Student: The target is ribosome-recycling factor, with this sequence: MTSDEILMDAEERMDKAVSVLQNNLSGIRTGRANPGLVDSIKVEVYGSLTPLKQLASIGTPEPQQILIRPYDATTIKDIEKAIVAGDLGLNPQNDGRVIRLNVPPLSGEVRKKMVSRIKELAEEAKVSIRNIRRDANKAAETAEKDKEMTEDDRDKTKDQVQELTKKAETNVNESAKAREAEVMED

The starting minibinder is: SDEARERDRQRLRQLEKQIRDLESQFLAIYFRAKISGKPSEAQQAAMRRLADQAFAVLQEYKQAIQDSPVSTDDFRKIFARQLKFLERLRRKAR

In silico complex, binder last:
Amino acid sequence: MTSDEILMDAEERMDKAVSVLQNNLSGIRTGRANPGLVDSIKVEVYGSLTPLKQLASIGTPEPQQILIRPYDATTIKDIEKAIVAGDLGLNPQNDGRVIRLNVPPLSGEVRKKMVSRIKELAEEAKVSIRNIRRDANKAAETAEKDKEMTEDDRDKTKDQVQELTKKAETNVNESAKAREAEVMED
Amino acid sequence: SDEARERDRQRLRQLEKQIRDLESQFLAIYFRAKISGKPSEAQQAAMRRLADQAFAVLQEYKQAIQDSPVSTDDFRKIFARQLKFLERLRRKAR
């Protein structure tokens, strides 16, 4: 592998790890409404399971309200049924045109559990990022051993991998810190 | 002739080097921008130009393979690998 290939592969894998973290964090309940709270919902319509976000516009018009506007009005009862079956503790209010979900405040005990979960997810992402760094450093060492790059190129590549690692870990820490603040705000 | 075949091989290797040099220039800009935040408009424009130039050289490489009696599976494999890599680069310039 060339230095350019090693760096591009590492960067893409690290970006994916951060994206996976951000996706997992969006599902953590904060006591504030956000569309990520219902991202896991799949609705049985048209003979198949379809993600809710493909069937409806999802908004947060108020801090503790999720508003769901079906693109096809005939699906609203199926959407409501899927939300109830999802067991998220969010009771839908269906007026025939839209569904409103009230997001209750978190207790202190639940907040501690959510913060602990956020920290766990962040640590898992950092472990993944460090494994990617290890793989990239090993690829650079192998390429130098095989005379596909010089010792200077190997060392430069490893320095660049370290810079990518620092950036990715900063992104992880910032995402986790922002989510922790959201959980603790209420 | 043997001389003609060797000139063809040298031509193909020269085009490969041109593509690699353009890719390296692209990635130098890309990684500098990524570490500092997001690319400026000038950096994005430079990356797009470098990607377009690399694709143009790749098309010349493809034509040289088709026009040459030295065309082997090795050169066709190199083309496929370079095409895949340049498609990845072009996506980063958007």

All structures and binding changes here are computed predictions, not measurements.

Round 1 makes the binder mutations L22->Y and I35->K in helix 1. L22 has no stable target contact, while I35 rests against target E163. Is the pair predicted to strengthen binding?

Tutor: No, it is predicted to weaken it greatly. Y22 makes no lasting contact, K35 only grazes target K167, and binder F31 loses target L164. The lost packing is a plausible cause, though L22->Y may contribute.

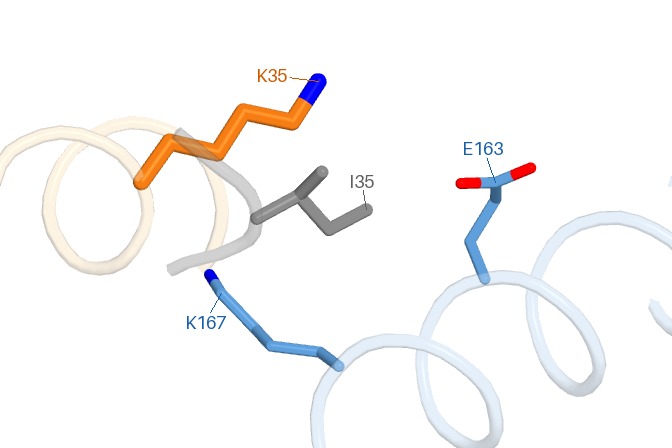
I35->K near target E163 and K167, with the old side chain gray, the new one orange and target residues blue. Each close-up shows one of several predicted models, with close polar atoms joined by dashes; the text follows the consensus of the predictions, so the two can differ.

Student: Round 2 tries F31->L and K92->N. F31 sits against target L7, E11 and L164; K92, in helix 3, touches target M8 and forms salt bridges with E11 and E12. Is predicted binding preserved, improved or reduced?

Tutor: Sharply reduced, in the prediction. No reliable bound arrangement emerges, so the new contacts are unknown. Losing both an aromatic ring and a charge suited to the target's glutamates may be responsible.

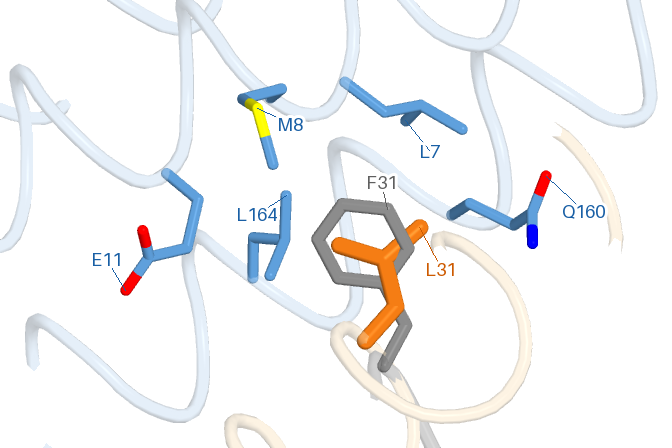
F31->L with target L7, M8, E11, Q160 and L164.

Student: In round 3, S24->E replaces a helix 1 hydrogen bond partner of target D4, and L89->M alters a helix 3 contact with target M8. Is this expected to strengthen or weaken the complex?

Tutor: It weakens the modelled complex severely, leaving the binder's placement uncertain. Glutamate could repel target D4, but its effect cannot be separated from the methionine's.

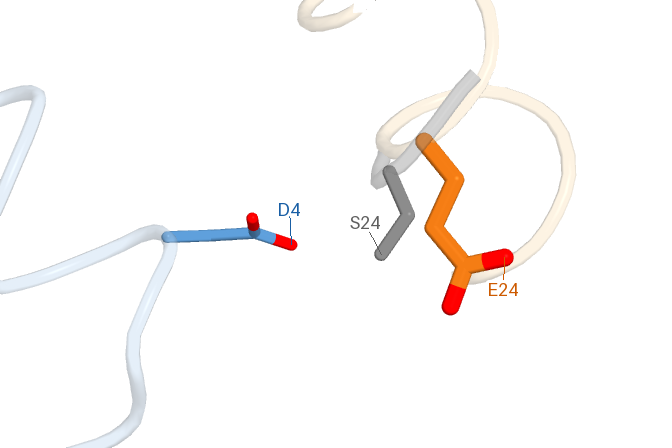
S24->E beside target D4.

Student: Round 4 pairs Y30->F with R88->T. Y30 hydrogen-bonds to target E11; R88 touches target M8 and forms salt bridges with D9 and E12. I need a binder at least as good as the best design so far. Does this clear that bar?

Tutor: No, it is predicted to fall short. Both new residues touch target M8, and F30 still meets E11, but the hydrogen bond and both bridges are gone. Binder R91 replaces K92 in pairing with target E12, apparently too little compensation.

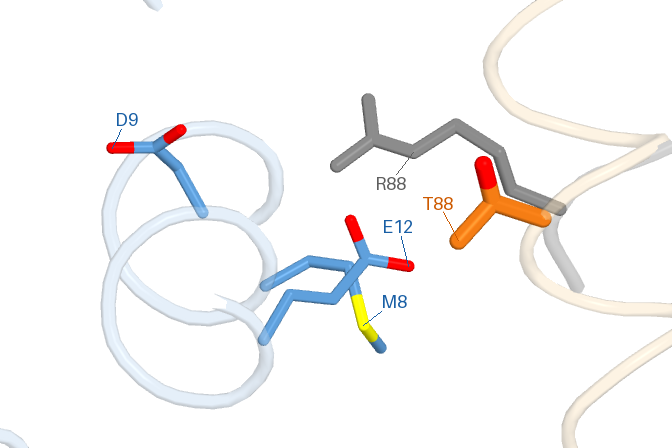
R88->T with target M8, D9 and E12.

Student: Round 5 combines R88->K and L89->T, where both original residues lie against target M8. Is affinity expected to increase?

Tutor: No, a large decrease is expected, with no dependable picture of the complex. Lysine keeps the charge but lacks arginine's broad hydrogen-bonding group, and threonine offers less nonpolar surface than leucine. Either could matter.

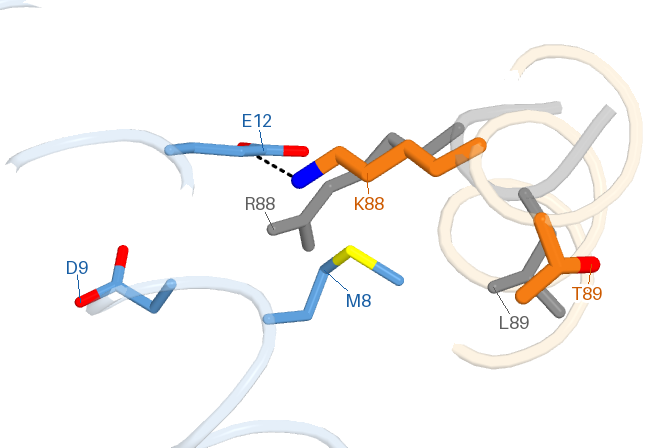
R88->K and L89->T with target M8, D9 and E12.

Student: Round 6 makes F31->K and K34->F. F31 contacts target L7, E11 and L164, while K34 forms salt bridges with target E11 and D15. Is the swap expected to strengthen binding?

Tutor: No, predicted binding is far weaker, and the new contacts cannot be trusted. The swap presumably puts a charge beside leucines and a nonpolar ring beside acids, mismatching both sites.

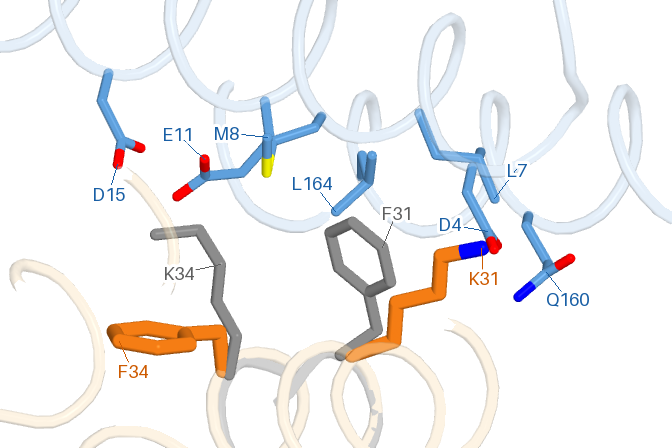
F31->K and K34->F laid onto the earlier design's pose, with target residues including L7, E11, D15 and L164.

Student: Round 7 brings S24->H and K38->H. S24 hydrogen-bonds to target D4, and K38 sits in a loop without lasting target contact. Is computed binding preserved, improved or reduced?

Tutor: Improved, by prediction, so both mutations carry forward in the best design so far. H24 keeps the hydrogen bond and also rests against target D4, while H38 stays off the interface. The added packing may explain the gain, though neither mutation is tested alone.

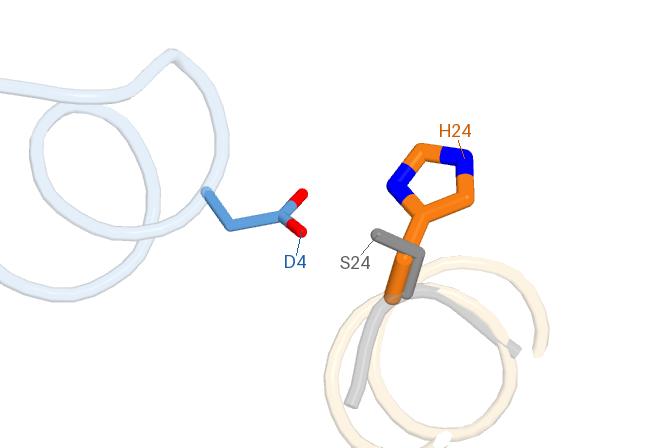
S24->H beside target D4.

Student: Round 8 tries F31->M and I35->R on that design. F31 meets target L7, E11 and L164, and I35 meets target E163. Does this strengthen or weaken the modelled complex?

Tutor: It weakens the predicted complex considerably. M31 reaches the same three residues, but R35 finds no stable partner. Binder Y30 gains contact with target M8 as binder R88 loses it. Both positive replacements for I35 give up its packing, perhaps because target K167 is nearby.

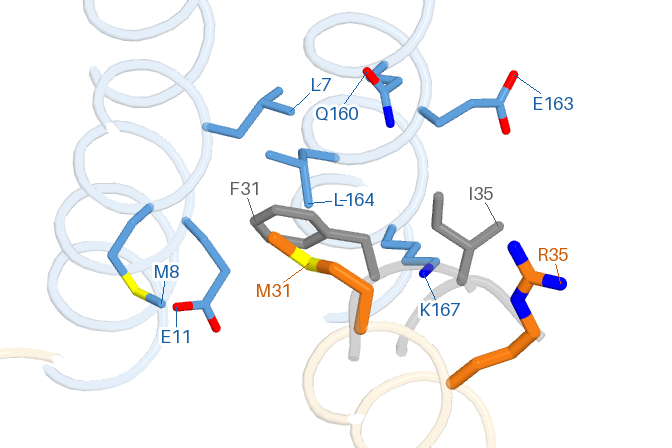
F31->M and I35->R with target residues including L7, E11, E163, L164 and K167.

Student: Round 9 uses L27->E and R88->Q. L27, in helix 1, leans on target D4, and R88 pairs with target D9 and E12. Does this variant at least match the best design so far?

Tutor: No, it is computed to fall far short, with no convincing bound structure. Adding a negative charge and removing a positive one probably suits this acidic surface poorly.

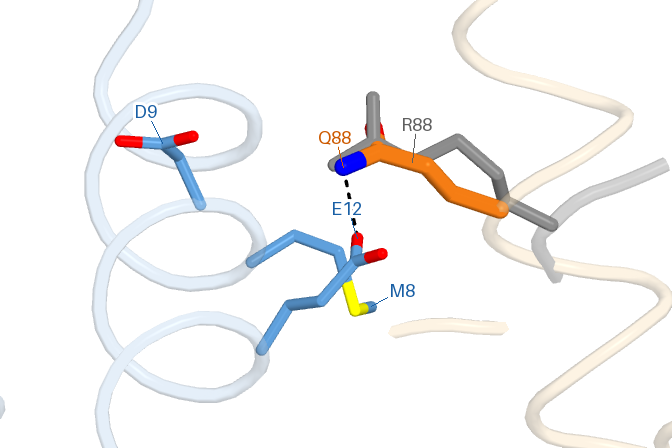
R88->Q with target M8, D9 and E12.

Student: Round 10 introduces L89->I and K92->Y. Both original residues touch target M8, and K92 also bridges to target E11 and E12. Should we expect higher affinity?

Tutor: No, a steep drop is expected, and the binding geometry is unresolved. Tyrosine cannot form those salt bridges, and isoleucine's branching near the backbone may fit less well against target M8.

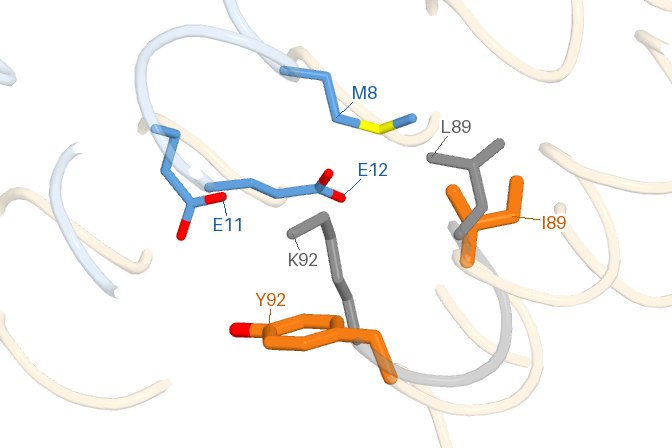
K92->Y and L89->I laid onto the earlier design's pose, with target M8, E11 and E12.

Student: Round 11 has K34->M and R88->K. K34 pairs with target E11 and D15, and R88 with target D9 and E12. Are these mutations predicted to strengthen binding?

Tutor: No, binding is predicted to be much weaker. M34 only brushes target E11 and K167. K88 keeps target M8 and E12 but loses D9, and binder K92 loses its bridge to E12. The thinner network of charge pairs is a likely cause.

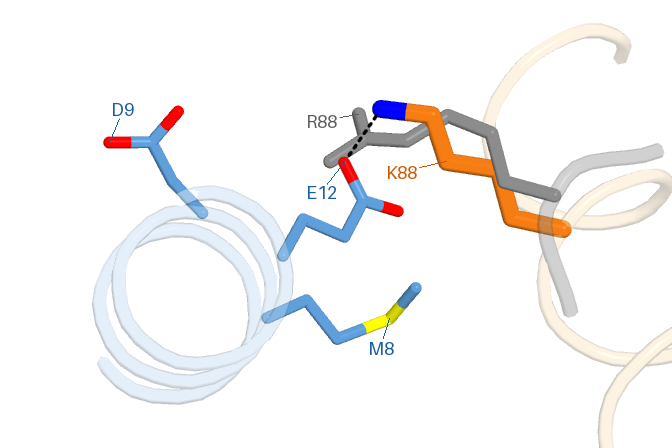
R88->K with target M8, D9 and E12.

Student: Round 12 applies F31->Y, at the contact with target L7, E11 and L164, and L89->E, at the contact with target M8. Is modelled binding preserved, improved or reduced?

Tutor: Greatly reduced, according to the prediction, which cannot place the binder reliably. Glutamate seems a poor partner for a methionine surrounded by acids, and tyrosine's hydroxyl may be awkward near leucines.

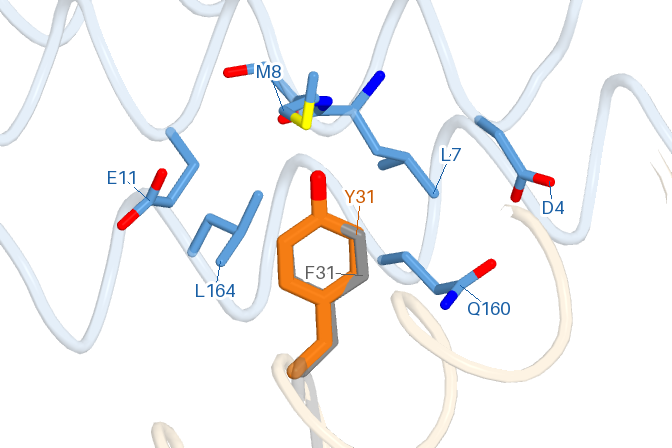
F31->Y laid onto the earlier design's pose, with target residues including L7, M8, E11 and L164.

Student: Round 13 joins R81->I and R88->K in helix 3. R81 starts out paired with target E5, and R88 with target D9 and E12. Is this predicted to strengthen or weaken the complex?

Tutor: It weakens the modelled complex substantially. I81 has no lasting contact, and K88 keeps target M8 and E12 without D9. Binder F31 gains target M8, but F85 loses target E5 and K92 its bridge to E12. Every variant with R88->K fares badly, suggesting arginine matters, although another mutation always accompanies it.

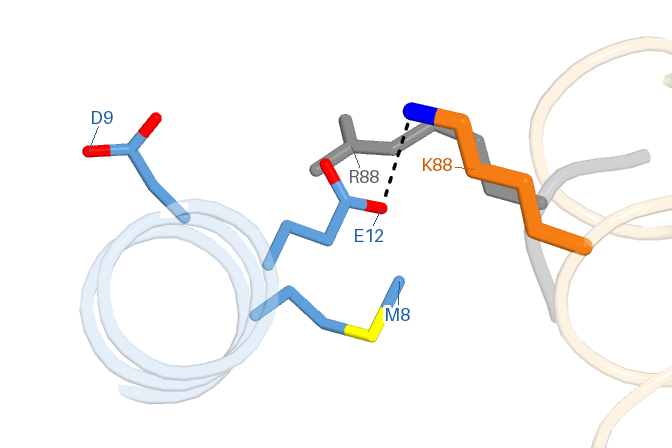
R88->K near target M8, D9 and E12.

Student: Round 14 makes Y30->A and F31->I. Both rings touch target E11, Y30 with a hydrogen bond, and F31 also reaches target L7 and L164. Is this at least as good as the best design so far?

Tutor: No, its predicted binding falls short. A30 loses touch with the target, and I31 retains only target L164. The smaller side chains probably leave this surface less well covered.

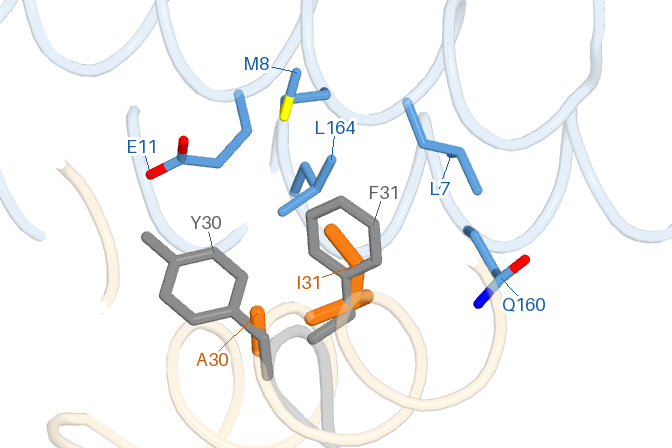
F31->I and Y30->A with target L7, M8, E11, Q160 and L164.

Student: Round 15 tries P39->K in the loop and Q59->A in helix 2. Neither original residue makes a stable target contact. Is affinity expected to increase?

Tutor: Yes, an increase is expected, and both mutations join the best design so far. Neither new residue engages the target, so contacts do not explain it. A more favorable overall charge or alanine's preference for helices might help.

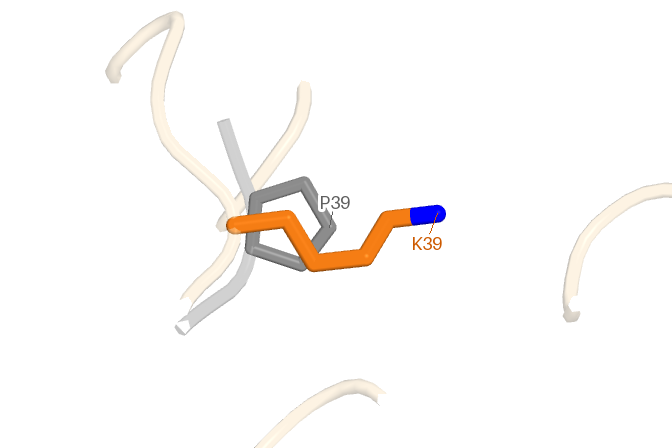
P39->K, with no target residue close enough to draw.

Student: Round 16 pairs Q25->R in helix 1 with R76->E in helix 3, also positions without persistent target contacts. Is this expected to strengthen binding?

Tutor: No, it is predicted to be about neutral, and neither mutation is kept. Binder H24 loses its packing against target D4, but both new residues remain off the interface, which may be why they are tolerated.

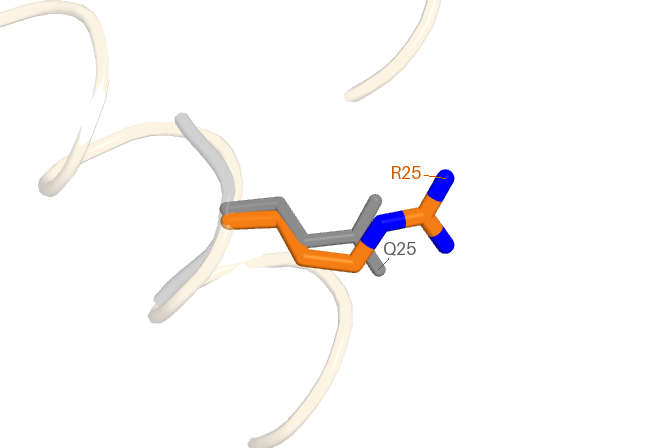
Q25->R, with no target residue close enough to draw.

Student: Round 17 makes L27->V and R81->E. At this point L27 lies against target D4 and M8, while R81 only skims target E5. Is computed binding preserved, improved or reduced?

Tutor: Improved, in the prediction, and both are kept. V27 holds the same partners, and E81 has none. Binder Y30 gains target M8, I35 gains target L164 and F85 gains target D4, while R88 loses target M8. The smaller valine may let the helices settle differently, and R81 apparently has little contact left to lose, but neither mutation can take sole credit.

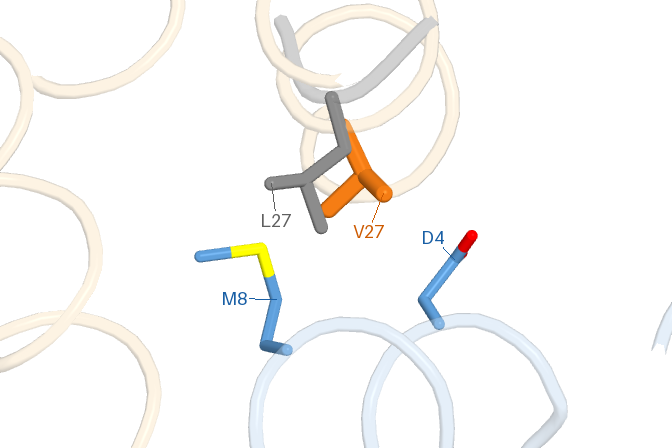
L27->V with target D4 and M8.

Student: Which design is best overall?

Tutor: The one carrying S24->H, L27->V, K38->H, P39->K, Q59->A and R81->E. It is predicted to bind far better than the start, with a confidently modelled interface: SDEARERDRQRLRQLEKQIRDLEHQFVAIYFRAKISGHKSEAQQAAMRRLADQAFAVLAEYKQAIQDSPVSTDDFRKIFAEQLKFLERLRRKAR

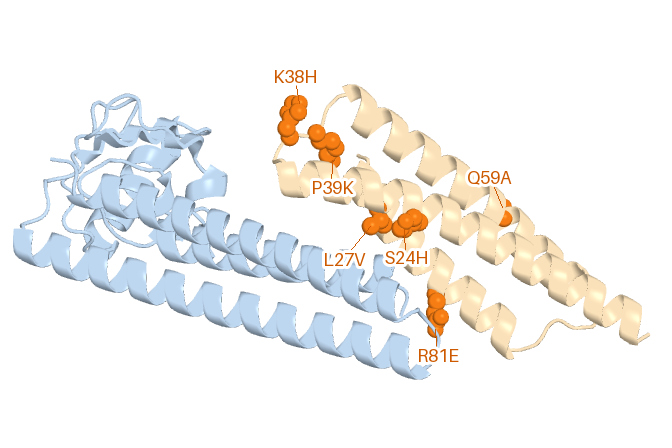
The final complex, with the target pale blue, the binder pale orange and side chains that differ from the start as orange spheres.

Student: What does this target want from a binder?

Tutor: The predictions favor nonpolar packing bordered by positive charges. Binder V27, Y30, F85 and L89 surround target M8, while binder F31 and I35 cover target L164. Binder K34 pairs with target E11 and D15, R88 with target E12, and K92 with target E11. Binder H24 and Y30 supply hydrogen bonds to target D4 and E11, respectively.

They disfavor variants with acids at binder positions 24, 27 or 89, positive charges at 31 or 35, or replacements for Y30, F31, K34, R88, L89 or K92, even conservative ones. Because the mutations come in pairs, each individual preference is an inference. The predicted gains come from keeping that core while adjusting positions 24 and 27 and residues with little or no target contact.